Engineer: What surface of the target does the binder cover?

Analyst: Mostly one helical face, rich in leucine and alanine, with polar residues toward either end. It belongs to a putative pterin-4-alpha-carbinolamine dehydratase from Glycomyces.

Engineer: Here is the target sequence: MSDQPLTEAEIELALSELPGWSHVDDRLERTWSFGGHLQALAAATAIGLLNEQRNHHSDLAVNYDKLTVATTTHSAGHKVSAKDIDLATAVSLLLD

And here is the starting minibinder, 68 residues long: QPPESFSPKQKKIHRLAEKTMLTESAKAAARLRKMSSGAKRAAYARRMAIKFLKMGKRFLRMIANADQ

Predicted structure:
């Protein structure tokens, strides 16, 4: 899977198939709401394990009942790459 | 941190749940790092991710029932 940064057009095409995700500050981001803090925490721990398996990390922020997932590729100059699209897809499949 | 409106029993369960999920997540990540097979790694990561989601739901039920 390529570490090269995607163009804006490539990112927009990928986002058309990733409802809820957006491209902000050179990262893909999405926020989920849950029934409470423990469910948001559980989701964060689950995603943390997917990050570990993929050797591709994301920023996870838990704010009470919400989880924000943000991902970018450092080896692509802190830009969005195909690895970020793959991670976003896997997270959506797990949580949706 | 548990909501201030929680009862003492609910707060205790919340703190235990928080500690348990973080501890178990760290253990699962450590075990995953020691695995060499891609297929076994992917299967393990998926099973544990689902377990964590179920654990979260179970702890919420325990909190809802804490004062009954």

Analyst: None of these binders has been made or tested, so every structure and outcome is a prediction. Each replacement is compared with the working design, meaning the best so far.

Engineer: Does A28W, in the binder's first helix, make a stronger binder or a weaker one?

Analyst: A weaker one, by prediction. Binder Ala28 rests against target Leu49, and with tryptophan there is no reliable model of the complex. The large ring probably lacks room.

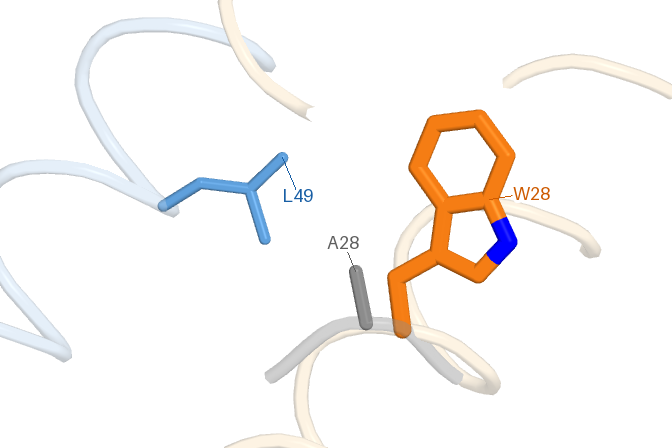
Close-up of A28W beside target Leu49, with the old side chain gray, the new one orange and the target blue. Throughout, dashed lines are the polar contacts of just the one model drawn; only those that persist from model to model count as bonds in the text.

Engineer: What does M21I, in the same helix, do to binding strength?

Analyst: Predicted strength increases, and this becomes the working design. Like methionine, isoleucine touches target Leu38, Leu41 and Ala42, but its stiffer side chain may cost less to hold in place. Contacts also shift elsewhere, with binder Arg41 gaining a hydrogen bond to the backbone of target Glu52.

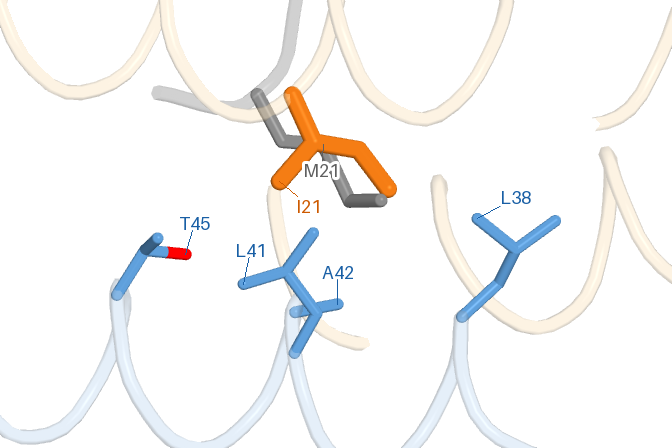
M21I with target Leu38, Leu41, Ala42 and Thr45.

Engineer: Should I expect E18L, a turn earlier, to leave binding intact or change it?

Analyst: Expect a large change for the worse. Binder Glu18 lies against target Leu41, while the leucine design has no dependable placement. A hydrophobic neighbor is apparently not reason enough to remove this charge.

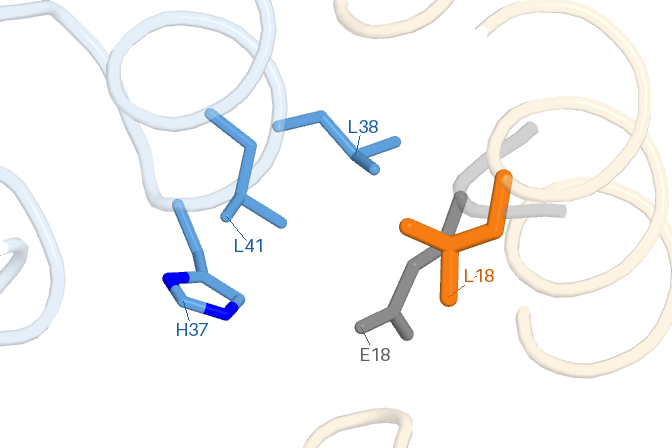
E18L with target His37, Leu38 and Leu41.

Engineer: Is R41L, in the second helix, stronger or weaker than the working design?

Analyst: Far weaker, as modelled. Binder Arg41 hydrogen-bonds to the backbone of target Glu52 and Gln53. Leucine's side chain cannot donate such bonds, which may be why no convincing complex emerges.

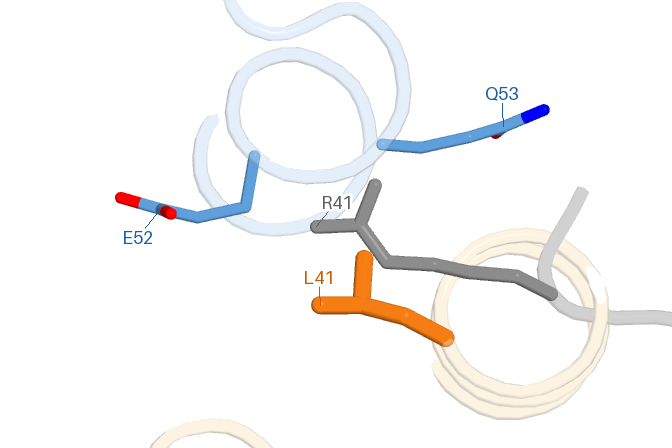
R41L with target Glu52 and Gln53.

Engineer: How does R41V affect binding?

Analyst: Computed strength falls sharply, and the binder's position is again uncertain. Valine is short and nonpolar, so it presumably cannot replace arginine's bonds to the target backbone.

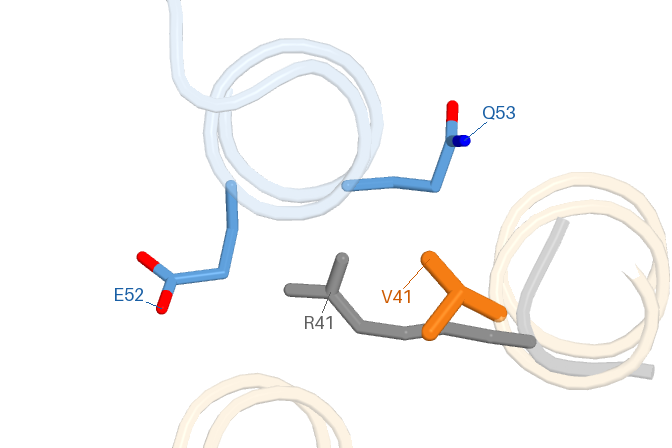
R41V, laid onto the earlier design's pose, with target Glu52 and Gln53.

Engineer: Would F59Y, farther along the second helix, change binding?

Analyst: Yes, for the worse in the prediction. Both rings only graze target Leu38, so the contacts do not explain the cost of the added hydroxyl.

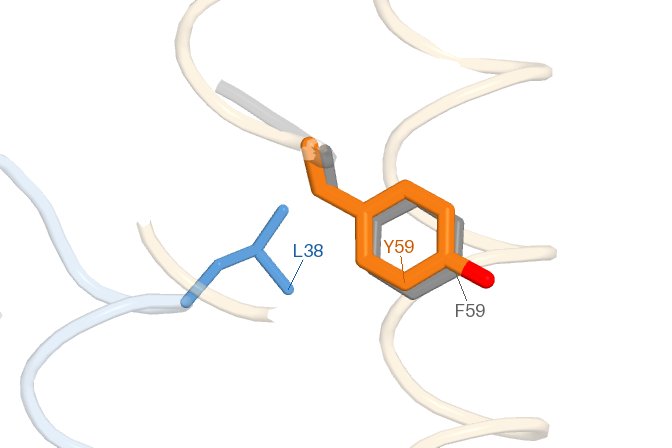
F59Y with target Leu38.

Engineer: Which describes L22F in the first helix, stronger or weaker?

Analyst: Weaker, by prediction. Binder Leu22 touches target Leu41, whereas phenylalanine finds no lasting partner. Binder Glu18, Ile21 and Ser25 also lose contacts, suggesting that the ring disturbs how this helix sits.

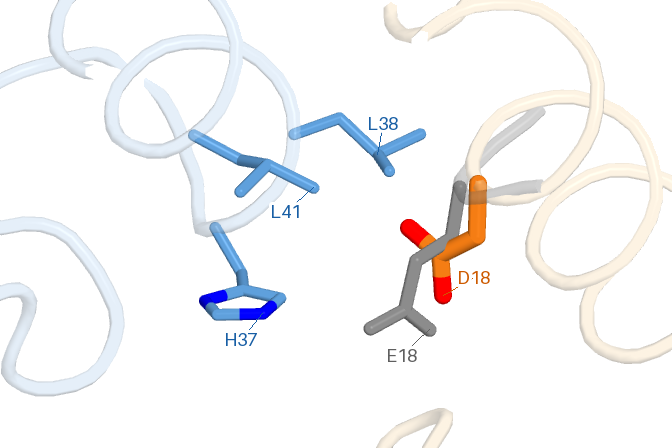
E18D with target His37, Leu38 and Leu41.

Engineer: What is the impact of E18D?

Analyst: Predicted binding drops steeply. Glutamate leans on target Leu41, but the aspartate design cannot be placed with confidence. The charge is unchanged, so shorter reach or aspartate's poorer fit in a helix may be responsible.

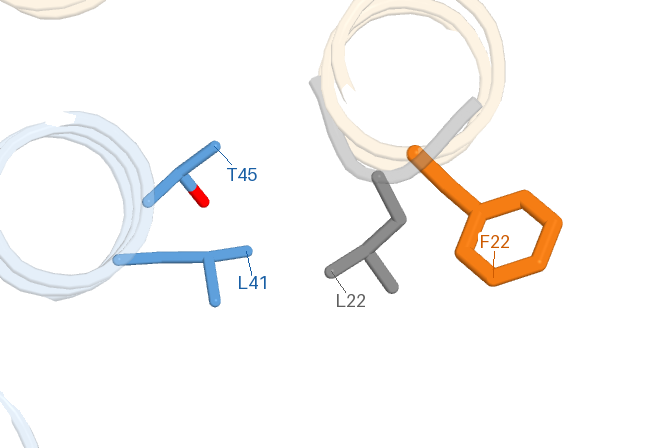
L22F with target Leu41 and Thr45.

Engineer: Should L60D, late in the second helix, leave binding intact or change it?

Analyst: It is predicted to change it greatly for the better, and it joins the working design. Leucine touches target Gly35 and Gln39. Aspartate sits against target Gly36, Leu38 and Gln39, hydrogen-bonding to the backbone of Gly36 and Gln39 and to the Gln39 side chain. A target helix begins here, and the exposed amides at a helix start generally suit a carboxylate, which likely explains the gain.

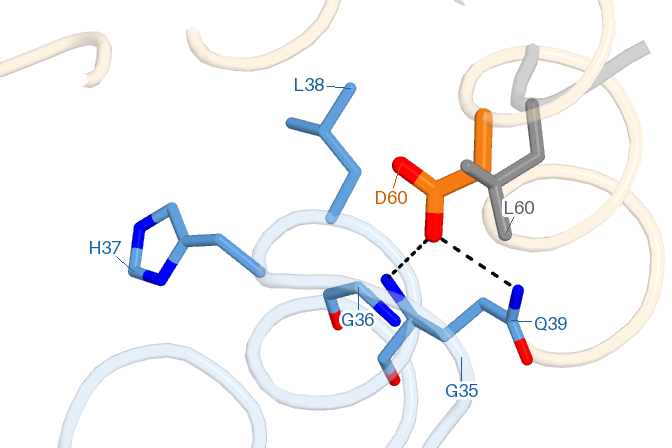
L60D with target Gly35, Gly36, His37, Leu38 and Gln39.

Engineer: Does R41T give a stronger binder or a weaker one?

Analyst: A weaker one, as computed. In this working design, binder Arg41 lies along target Gln53 and bonds to its backbone. Threonine hardly reaches that residue, so polarity without length seems insufficient.

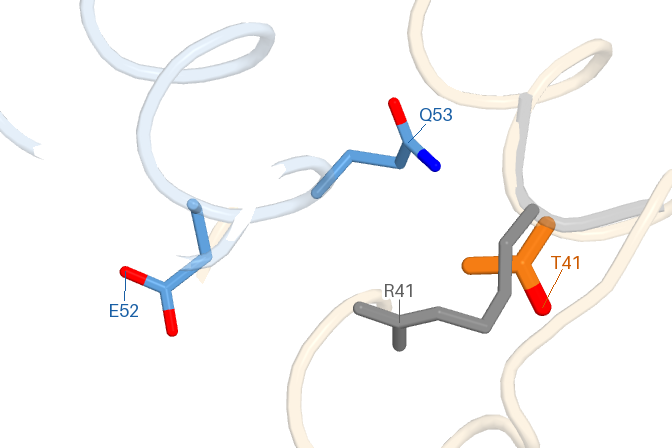
R41T with target Glu52 and Gln53.

Engineer: What does K57D, also in the second helix, do?

Analyst: It lowers predicted binding. Binder Lys57 rests on target Gln39, which the shorter aspartate only brushes. Placing another negative charge near binder Asp60 may add to the cost.

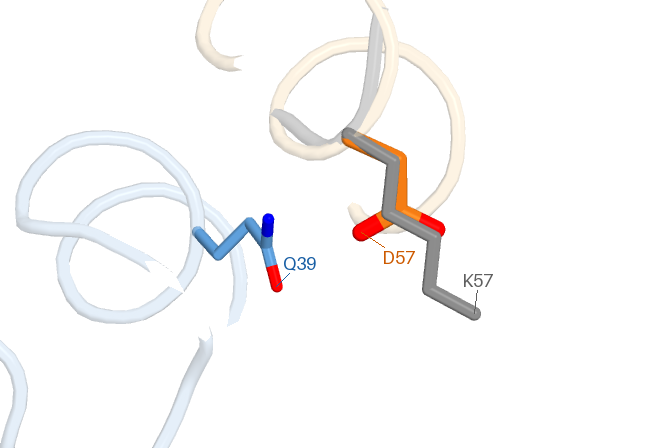
K57D with target Gln39.

Engineer: Should I expect R41Q to preserve binding or alter it?

Analyst: Expect it to worsen. Glutamine can donate hydrogen bonds, yet it loses arginine's bond to the backbone of target Gln53 and scarcely meets that residue. Reach again looks important.

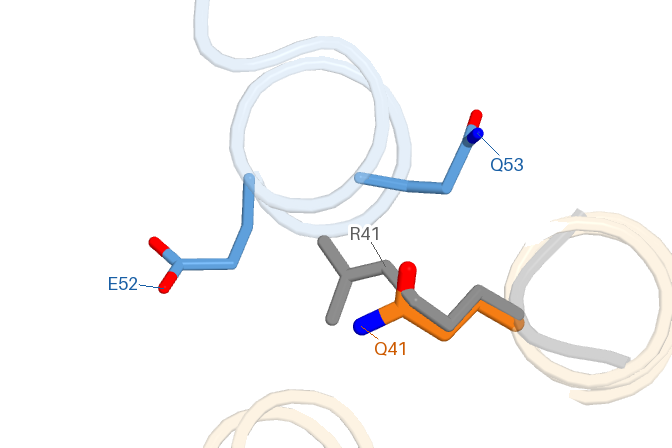
R41Q with target Glu52 and Gln53.

Engineer: Is L32F, late in the first helix, stronger or weaker?

Analyst: Far weaker in the model. Phenylalanine keeps leucine's partners, target Leu49, Glu52 and Gln53. However, binder Arg33 loses its salt bridge to target Glu52, and binder Ala28 leaves target Leu49. The ring may wedge its neighbors away.

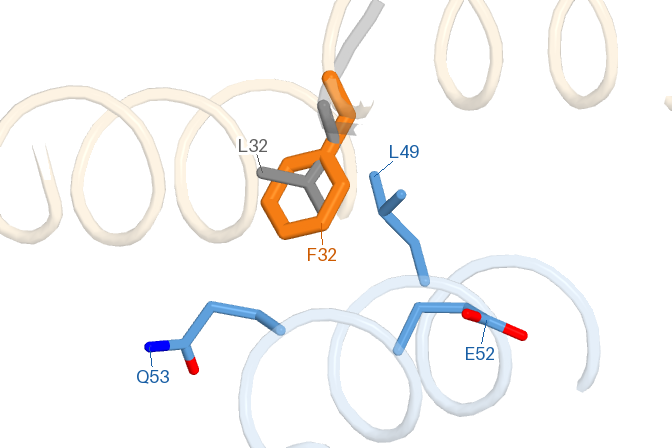
L32F with target Leu49, Glu52 and Gln53.

Engineer: How does M48E, in the second helix, affect binding strength?

Analyst: Predicted strength is about the same, and the working design keeps methionine. Binder Met48 touches target Leu49 while glutamate only skims it, so that contact appears dispensable.

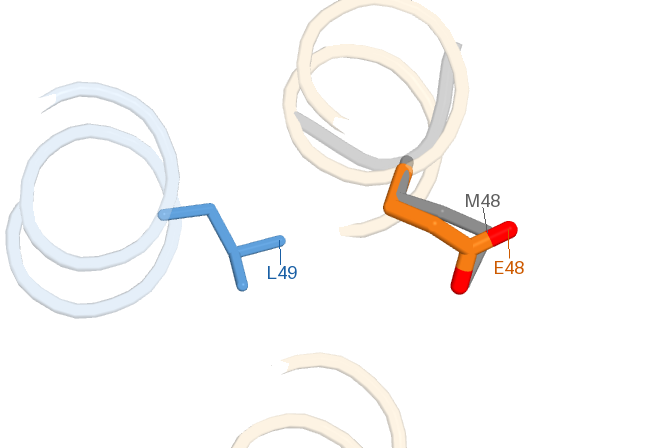
M48E with target Leu49.

Engineer: Would A28L leave binding intact or change it?

Analyst: The prediction is much worse. Leucine still meets target Leu49, as alanine does, but binder Leu32 loses target Glu52 and Gln53. Together with the tryptophan design, this suggests that the position needs a small side chain.

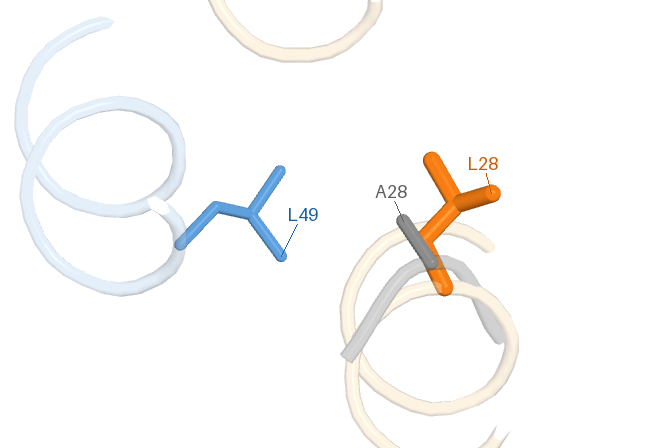
A28L with target Leu49.

Engineer: With binder Asp60 now present, is E18L stronger or weaker?

Analyst: Far weaker again, by prediction. Leucine retains little of glutamate's contact with target Leu41. Binder Ile21 also loses target Leu38, and binder Ser25 loses target Thr45, as though the first helix sits less snugly.

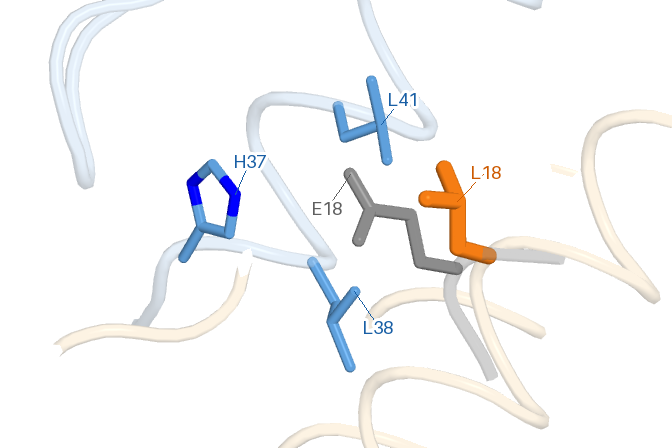
E18L with target His37, Leu38 and Leu41.

Engineer: What is the impact of F52Y, midway along the second helix?

Analyst: Computed binding decreases. Binder Phe52 presses on target Thr45 and Ala46, whereas tyrosine makes only glancing contact with target Ala42, Thr45 and Leu49. Binder Asp60 also loses its bond to target Gly36. The hydroxyl may be hard to accommodate on this largely nonpolar patch.

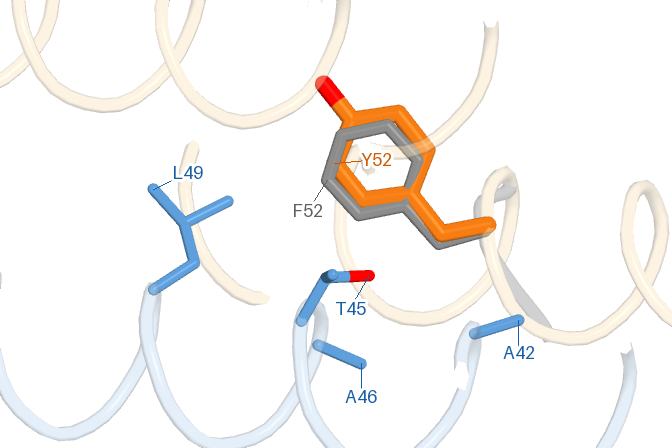
F52Y with target Ala42, Thr45, Ala46 and Leu49.

Engineer: Should I expect L53I, next door, to change binding?

Analyst: Expect it to stay roughly intact, so the working design keeps leucine. Isoleucine holds on to target Ala46 and Leu94 but gives up Ala43 and Leu95. This patch seems to tolerate either hydrophobic shape.

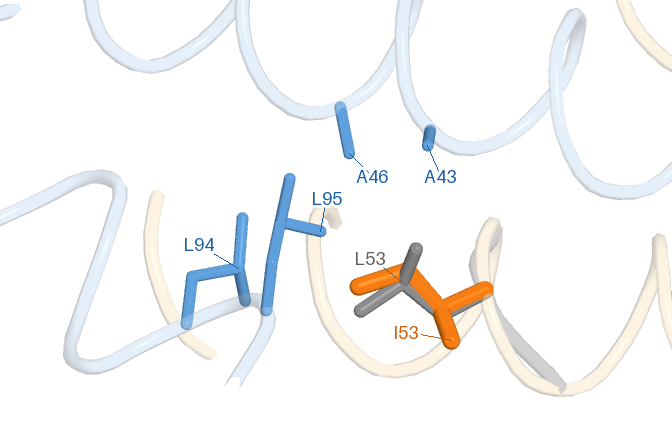
L53I with target Ala43, Ala46, Leu94 and Leu95.

Engineer: Does F52L make a stronger binder or a weaker one?

Analyst: A stronger one, as predicted, and it is carried forward. Leucine keeps phenylalanine's contacts with target Thr45 and Ala46 and adds Leu49. A smaller aliphatic side chain probably fits this helical face more closely.

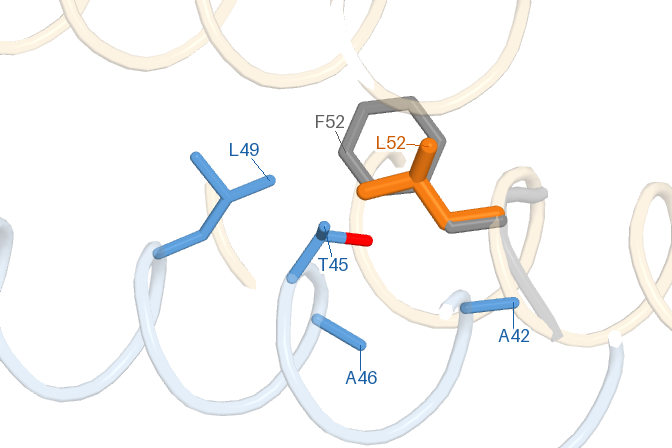
F52L with target Ala42, Thr45, Ala46 and Leu49.

Engineer: Which design is best overall?

Analyst: The one combining M21I, L60D and F52L. Its predicted binding is far better than the start's, and its interface is modelled with confidence. Its sequence is: QPPESFSPKQKKIHRLAEKTILTESAKAAARLRKMSSGAKRAAYARRMAIKLLKMGKRFDRMIANADQ

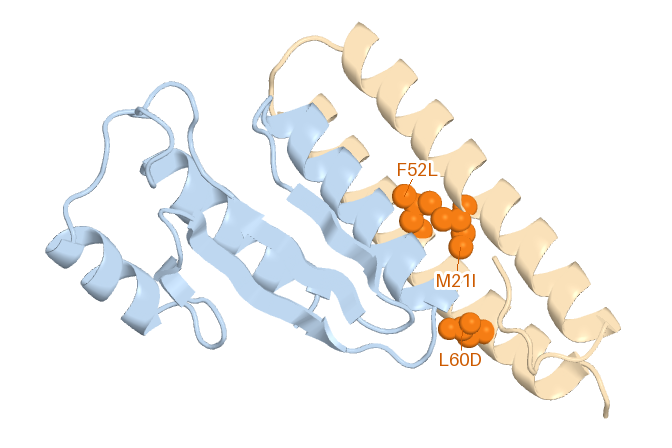
The whole final complex, with the target pale blue, the binder pale orange and the side chains that differ from the start as orange spheres.

Engineer: What does this target want from a binder?

Analyst: The predictions favor an aliphatic center with a polar anchor at each end. Binder Ile21 and Leu52 cover the target helix from Leu38 to Leu49, and binder position 53 takes leucine or isoleucine. At one end, binder Asp60 bonds to the start of that helix, with binder Lys57 beside target Gln39. At the other, binder Arg41 reaches the backbone of target Glu52 and Gln53, and none of the shorter replacements tried matches it. Binder position 18 prefers glutamate to leucine or aspartate, while 48 is more forgiving.

On the binder, the predictions argue against extra bulk at 28, phenylalanine at 22 or 32, tyrosine at 52 or 59, and aspartate at 57.